# Fitting a helical minibinder to a Flavobinterium DUF4348 protein

How does a small protein hold on to a surface where oily side chains lie among charged ones? Covering a nonpolar patch releases water favorably, but covering the carboxylate or backbone carbonyl next door takes away water that has to be replaced by a suitable partner. That was the problem posed by our target, a DUF4348 domain-containing protein from an unclassified Flavobacterium, at a site made of β-strands bordered by loops.

The target sequence: MRYIALVFLVLLTGCKNSKIENAPKDHGFDVFFEKFASDSVFQKKHFDFPVIAYYSDVDLPFDLKEKSIDEDSYFYTDFTKDKSIYDVSVERKKDSVIYTRRLRDTYHLPLIYKFAYKNKRWMFVEFSDLTD

The starting minibinder, 77 residues long: MSLVEQFLAYLRVQAEKRREEIEKITVEDVNSDEFLRSKGREYVTEFLEEVGEPFSEDKFEVLVQYFEIKLQLAVIK

Modelled complex:
């Protein structure tokens, strides 16, 4: 939530000079994610198939299991529903973003979505389900 | 254990008990919000009854999102 408020504040205070603020300091991730979050055609186009999905097994807590999300097994996620039950944190690096959502009540059951800036566009590259 | 943790354990048990039913679920099914929420309501309702917790829409909204993720992962290879 703090990130969204910061973005709105910047837009309100610097409309005439937003071009300088829109220089590729983060390659336009927020603009990209606004579409990625709720447009299934755009979302699928920005999966870097195969997207690797990691998940934990309660019987083997030190090992992560892995599956590949291929184009034929793509499923849509609506990220605009995060506010109902999740707290969201976004970790930004030069060419990558880690988007983590956690249940408000427990904070130790994360769903982690990793994005990478590749070939001049943002791509979704990895999913981790650590809710076991 | 939290209610969510109990539900996740319940889903592991149901994955074995309902294996034949789950094996028939397709990628197209899990891309249908109506299917996911309807099936999720079935699982959540049965779970809450089994553990003696009253049903509420607030509990449903929390639990169903875990159900959806687990079912979506179960359908992919």
């Amino acid at each position: 939530m703090r990130y969204i408020a910061l973005v709105f504040l910047v837009l309100l205070t610097g409309c005439k000079n937003s071009k300088i603020e829109n220089a590729p300091k983060d390659h336009g991730f927020d603009v990209f994610f606004e579409k990625f979050a709720s447009d299934s055609v755009f979302q699928k186009k920005h999966f870097d198939f195969p997207v690797i999905a990691y998940y934990s097994d309660v019987d083997l807590p030190f090992d992560l299991k892995e599956k590949s999300i291929d184009e034929d097994s793509y499923f849509y996620t609506d990220f605009t529903k995060d506010k109902s039950i999740y707290d969201v944190s976004v970790e930004r690096k030069k060419d990558s973003v880690i988007y983590t959502r956690r249940l408000r009540d427990t904070y130790h059951l994360p769903l982690i979505y990793k994005f990478a800036y590749k070939n001049k566009r943002w791509m979704f590259v990895e999913f981790s389900d650590l809710t076991d | 254990m939290s209610l969510v943790e109990q539900f996740l354990a319940y889903l592991r048990v149901q994955a074995e008990k309902r294996r034949e039913e789950i094996e028939k679920i397709t990628v197209e099914d899990v891309n249908s919000d109506e299917f996911l929420r309807s099936k999720g309501r079935e699982y959540v309702t049965e779970f809450l009854e089994e553990v003696g917790e009253p049903f509420s829409e607030d509990k449903f909204e929390v639990l169903v999102q875990y159900f959806e993720i687990k079912l979506q992962l179960a359908v992919i290879k």

All structures and effects on binding here were computed, not measured, and rest on how a structure prediction model judged the interface.

At the start, the binder's helix 4 lay across the target's sheet. Helix 1 reached the target's Leu103 and its C-terminal Thr131 and Asp132, while helix 2 met the loop carrying the target's Phe75. In each round, a script made substitutions in the best design so far, which we will call the parent sequence, and the variant was compared with that parent.

## The target's Phe75 loop and its surroundings

Round 1 tried N31R+V44I, and predicted affinity increased greatly. In helix 2, the binder's Asn31 had hydrogen-bonded to the backbone of target Tyr74 and Tyr76. Arg31 bonded to the backbone of target Glu71, Asp72 and Tyr74 and still leaned on Phe75, now joined there by the binder's Val27 and Val30. Arginine plausibly suited this loop because its long side chain can donate hydrogen bonds to several carbonyls. Binder position 44, in helix 3, had no lasting target contact with either residue, but isoleucine could have helped the fold, so the credit belonged to the pair. Both substitutions were carried forward.

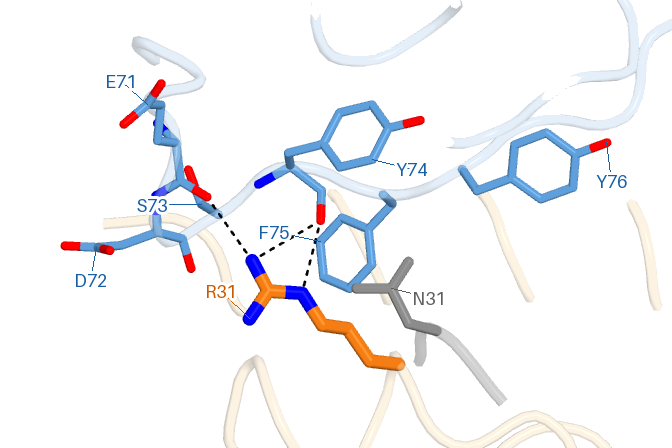
N31R beside target residues Glu71 through Tyr76, with the old side chain in gray, the new one in orange and the target's residues in blue. Here and below, any dashes link polar atoms that lie close in one sampled model; the description keeps to bonds found in a majority of the models.

In round 2, Q72R was predicted to bind more weakly than the new parent sequence. This helix 4 position rested against target Phe75 as either glutamine or arginine, but the binder's Val27, Val30 and Arg31 all lost their packing against that ring. A longer, charged neighbor may have disturbed their arrangement. Gln72 stayed.

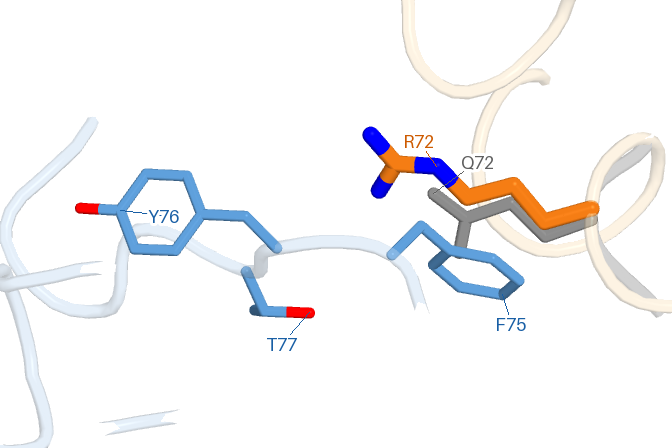
Q72R with the target's Phe75, Tyr76 and Thr77.

Round 3 brought S38A, which was inferior by the score and was dropped. Neither serine nor alanine at this helix 3 position kept in touch with the target, yet the same helix 2 contacts with target Phe75 disappeared. No direct contact explained the result. Since even a remote change could remove that packing, its loss was weak evidence of a cause.

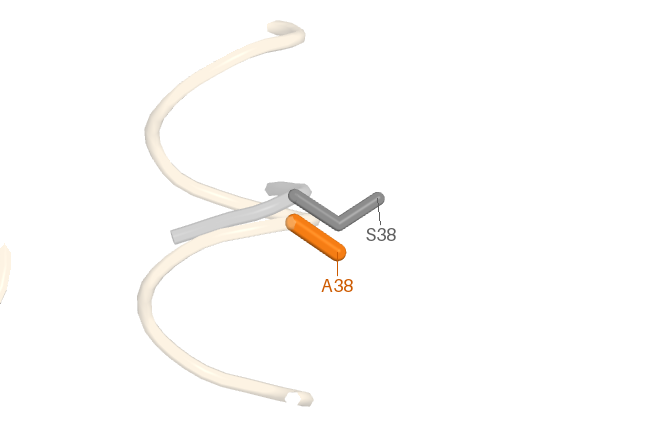
S38A, with no target residue near enough to be drawn.

## Helix 4 and the target's sheet

With K70E+K77T in round 4, predicted affinity decreased sharply, and the parent sequence stood. In helix 4, the binder's Lys70 had formed a salt bridge with target Asp129 and a hydrogen bond with Thr131, whereas the binder's terminal Lys77 only grazed target Lys67. The variant could not be placed reliably on the target, so there were no new contacts to read. Pointing a glutamate at an acidic patch was the likelier problem, although neither substitution was tested alone.

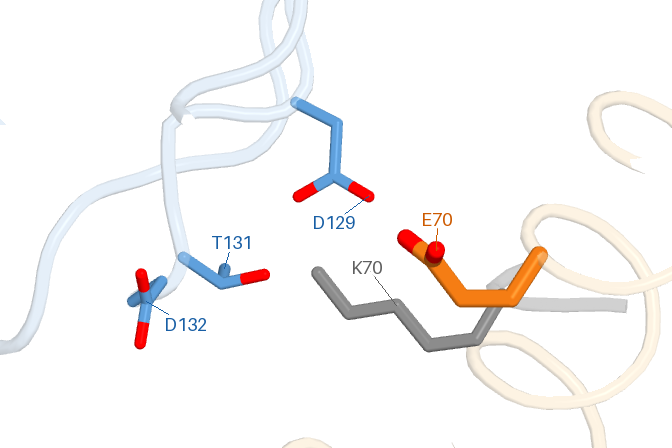
K70E with the target's Asp129, Thr131 and Asp132.

Round 5, Y66M, was expected to enhance affinity. Methionine, a turn earlier in helix 4, lay against target Leu103 and Thr131 just as tyrosine had. Elsewhere, the binder's Arg37 no longer sat near the like charge of target Lys81, and the binder's Gln65 gave up its contacts with target Asp82. A slimmer, flexible nonpolar side chain may have let the helix settle more comfortably, though its unchanged partners left the reason uncertain. Met66 joined the parent sequence.

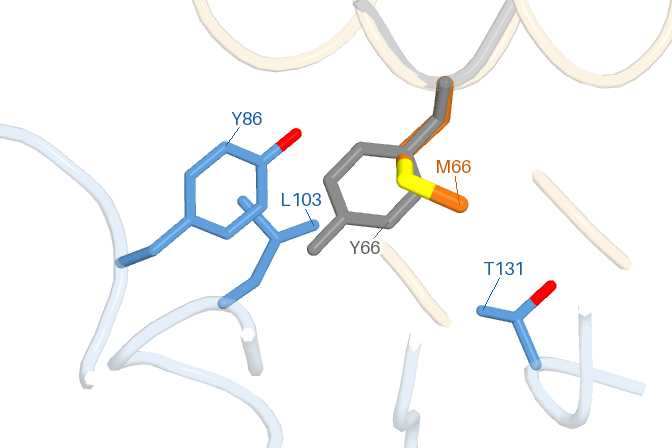
Y66M with the target's Tyr86, Leu103 and Thr131.

Next, in round 6, came A74D, and it was predicted to bind more weakly. Near the end of helix 4, the binder's Ala74 had only brushed target Lys67, and Asp74 made a backbone hydrogen bond to it. However, the binder's Val27, Val30 and Val75 came off target Phe75, and its Glu61 approached the like charge of target Asp82. Aspartate is also a poorer helix former than alanine, which may have outweighed the new bond. Alanine was retained.

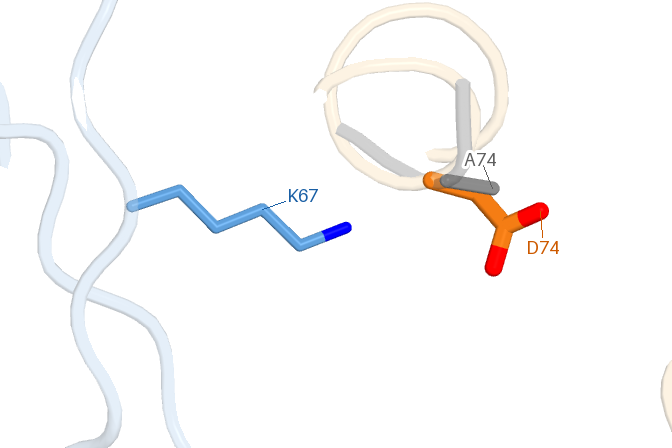
A74D with the target's Lys67.

Round 7 tested Q65R, which proved far inferior by the score and was discarded. The binder's Gln65, in helix 4, had hydrogen-bonded to target Tyr86. Arginine lost that bond, lay against target Ile85 and brought its positive charge close to target Lys81. Helix 2 also lost packing against target Phe75. Repulsion from the lysine was a reasonable explanation for at least part of the decline.

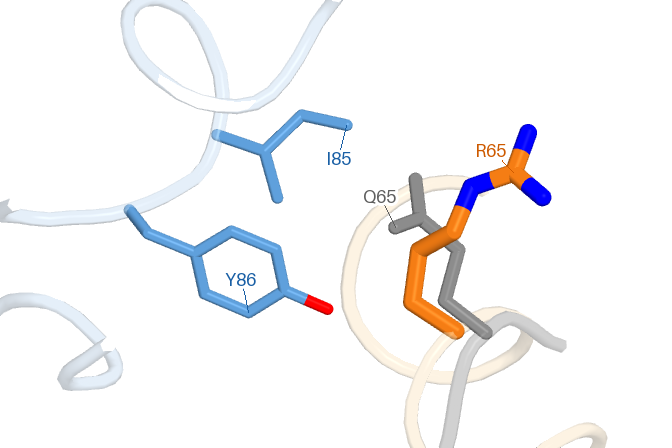
Q65R with the target's Ile85 and Tyr86.

The pair V4W+Q72M, in round 8, was expected to reduce affinity greatly. In helix 1, the binder's Trp4 kept valine's contacts with target Leu103 and Thr106 and added a hydrogen bond to the backbone of target Arg104. The binder's Met72 still touched target Phe75, but helix 2 lost its packing there, and binder Arg31 came near the positive charge of target Lys44. The bulky indole might have shifted the binder, or methionine might have been a poor stand-in for glutamine. The round could not separate these, and neither was kept.

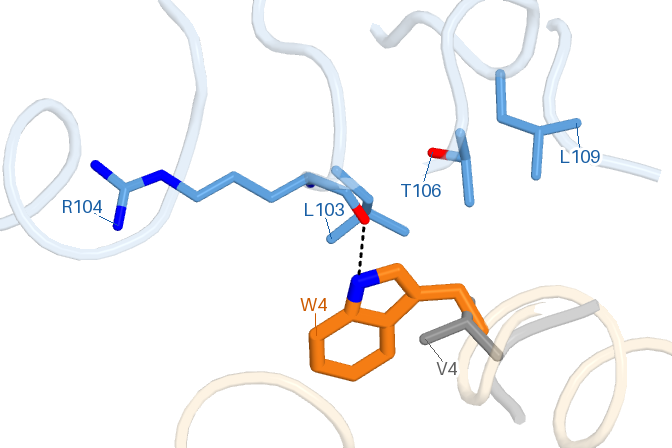
V4W with the target's Leu103, Arg104, Thr106 and Leu109.

## The rim of the interface and the binder's ends

Round 9 made R12H, and predicted affinity was essentially unchanged. From helix 1, the binder's Arg12 had rested on target Val58 and formed a salt bridge with Asp132. Histidine kept the first contact and lost the second, while the binder's Glu5 gained contact with target His108. Perhaps the salt bridge was worth little, as is common where water competes for the charges. The parent sequence kept Arg12.

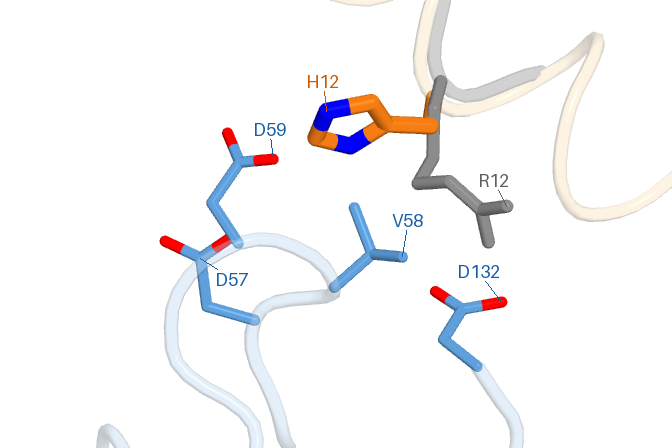
R12H with the target's Asp57, Val58, Asp59 and Asp132.

In round 10, R31T+E68D was predicted to bind much more weakly and was set aside. The binder's Arg31 had been bonded to the backbone of target Asp72 and Tyr74 and had lain against Phe75. Threonine scarcely reached that loop, and the binder's valines around the ring lost contact too. In helix 4, shortening Glu68 to aspartate removed a glancing contact with target Tyr76. The lost reach at position 31 looked like the larger cost, but that was an inference from a paired change.

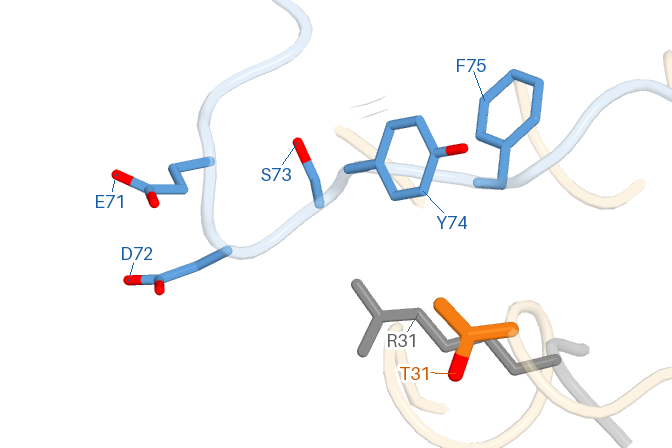
R31T with target residues Glu71 through Phe75.

S2R, in round 11, was inferior by the score, so serine remained. At the binder's N-terminus, Ser2 had lightly touched target Asp105 and Thr106. Arginine found no stable partner, despite the nearby aspartate. The binder's Val4 also lost contact with target Thr106, and its Gln65 lost the hydrogen bond to target Tyr86, suggesting an indirect effect.

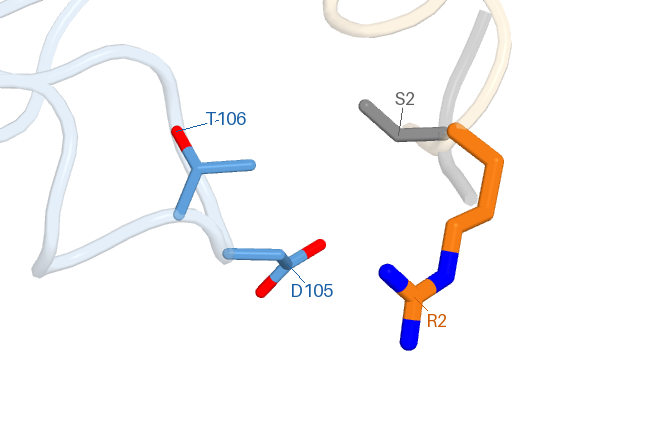
S2R with the target's Asp105 and Thr106.

Round 12 moved to the other end of the chain with I76A, and predicted affinity decreased steeply. In the binder's C-terminal loop, Ile76 had made a backbone hydrogen bond to target Lys67 and nestled against Lys67, Ser73 and Phe75. Alanine barely reached the first two, and helix 2 again lost packing on the ring. A new backbone hydrogen bond between binder Lys77 and target Ser73 did not compensate. Isoleucine's bulk probably filled this corner and held the tail in place.

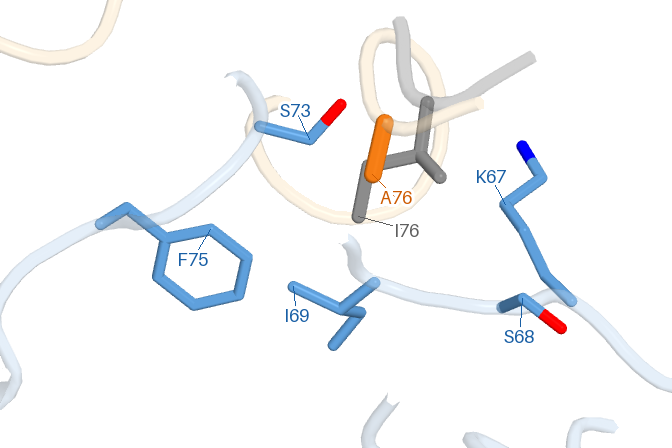
I76A with the target's Lys67, Ser68, Ile69, Ser73 and Phe75.

Round 13 combined M66I+I76Y, a pair expected to reduce affinity severely. The binder's Met66 had covered target Leu103 and Thr131, and its Ile76 had occupied the corner by target Lys67, but the variant gave no trustworthy bound arrangement. A β-branched residue at 66 or a large ring at 76 might have fitted poorly, and either or both could have been responsible. The parent sequence was unchanged.

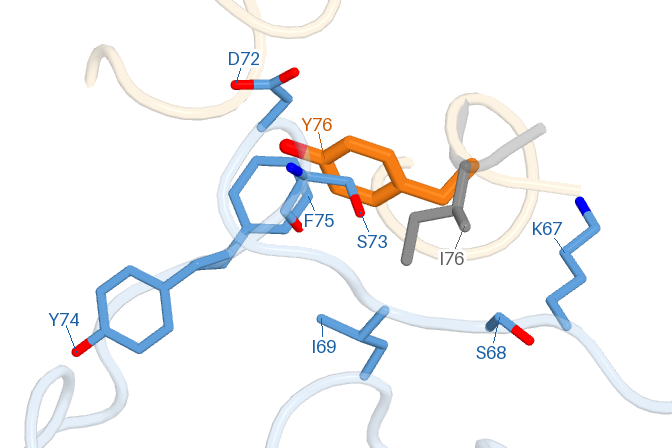
I76Y, laid onto the earlier design's pose, with target residues including Lys67, Ile69, Ser73 and Phe75.

For S2D+A74Y in round 14, the prediction was much weaker binding, and both were dropped. The binder's Asp2 only skimmed target Thr106. Its Tyr74 made the backbone hydrogen bond to target Lys67 seen earlier with aspartate, and once more binder Val27, Val30 and Val75 left target Phe75. That resemblance suggested that position 74 preferred a small side chain, although a cost from Asp2 could not be excluded.

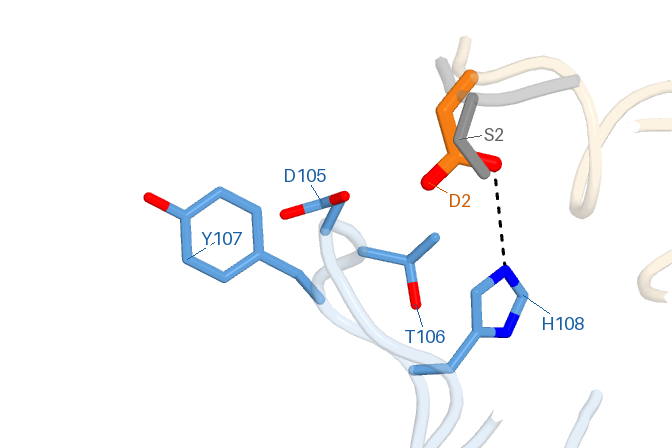
S2D with the target's Asp105, Thr106, Tyr107 and His108.

## The surface around the target's Asp82 and Ile85

Round 15 introduced Q65F, and the variant was predicted to bind more tightly. In place of glutamine's hydrogen bond to target Tyr86, the ring lay among the target's Asp82, Ile85, Tyr86, Arg101, Leu103 and Leu111. The binder's Val62 gained contact with target Ile85, and its Ala74 gained a backbone hydrogen bond to target Lys67, although binder Glu61 came close to the like charge of target Asp82. Position 65 apparently faced a largely nonpolar pocket with charged edges, which a neutral ring filled better than glutamine or arginine. Phe65 entered the parent sequence.

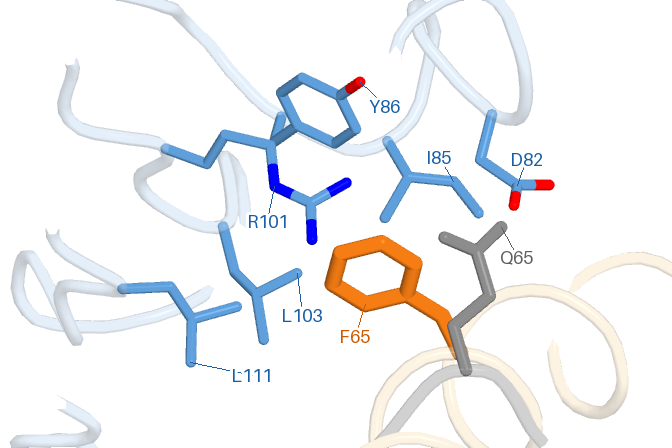
Q65F with the target's Asp82, Ile85, Tyr86, Arg101, Leu103 and Leu111.

With E61K+Q72E in round 16, predicted affinity decreased. Early in helix 4, the binder's Lys61 removed the like-charge pairing with target Asp82, hydrogen-bonded to target Ser84 and touched Ile85, all of which looked favorable. The binder's Glu72 stayed against target Phe75, but its Ala74 lost the bond to target Lys67. A carboxylate beside an aromatic ring may have cost more than the lysine offered, though neither effect was isolated. The pair was not carried forward.

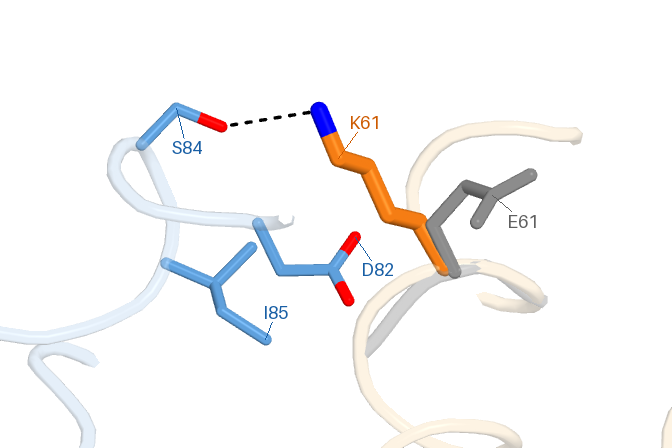
E61K with the target's Asp82, Ser84 and Ile85.

## The whole interface

The best design overall came from round 15. It carried N31R+V44I+Q65F+Y66M, had a confidently modelled interface and was predicted to bind far more tightly than the starting design.

Its sequence: MSLVEQFLAYLRVQAEKRREEIEKITVEDVRSDEFLRSKGREYITEFLEEVGEPFSEDKFEVLVFMFEIKLQLAVIK

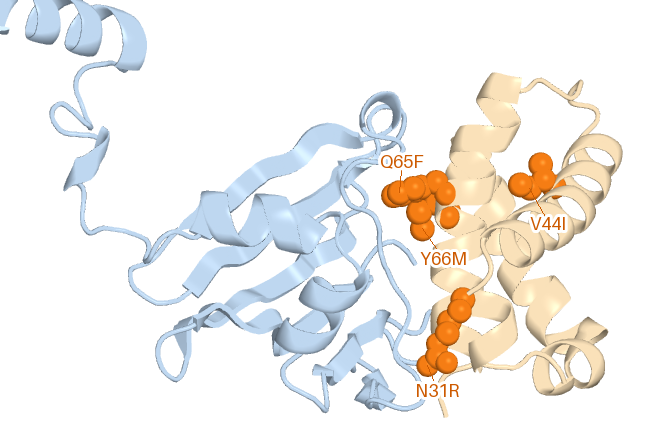
The final complex, with the target in pale blue, the binder in pale orange and the side chains that differ from the start as orange spheres.

So what did this target want from a binder? Along helix 4, the predictions favored an aromatic ring at 65 for the pocket by target Tyr86, a flexible nonpolar methionine at 66, and lysine at 70 facing target Asp129 and Asp132. The binder's Ile69 and Leu73 completed the nonpolar face on the sheet, though they were never varied. Around target Phe75, the predictions favored a long hydrogen-bond donor at binder position 31, neutral glutamine at 72 and isoleucine's bulk at 76, with a small alanine nearby at 74. The evidence for Arg31 and Lys70 came only from paired substitutions.

The predictions argued against positive charge at binder position 65, trimming the side chain at 76, placing a charge at 72 and, less certainly, an acid at 70. They also favored judging the interface as a whole, since several variants gained a hydrogen bond and still lost predicted affinity, while Phe65 gave one up for broad packing and came out ahead.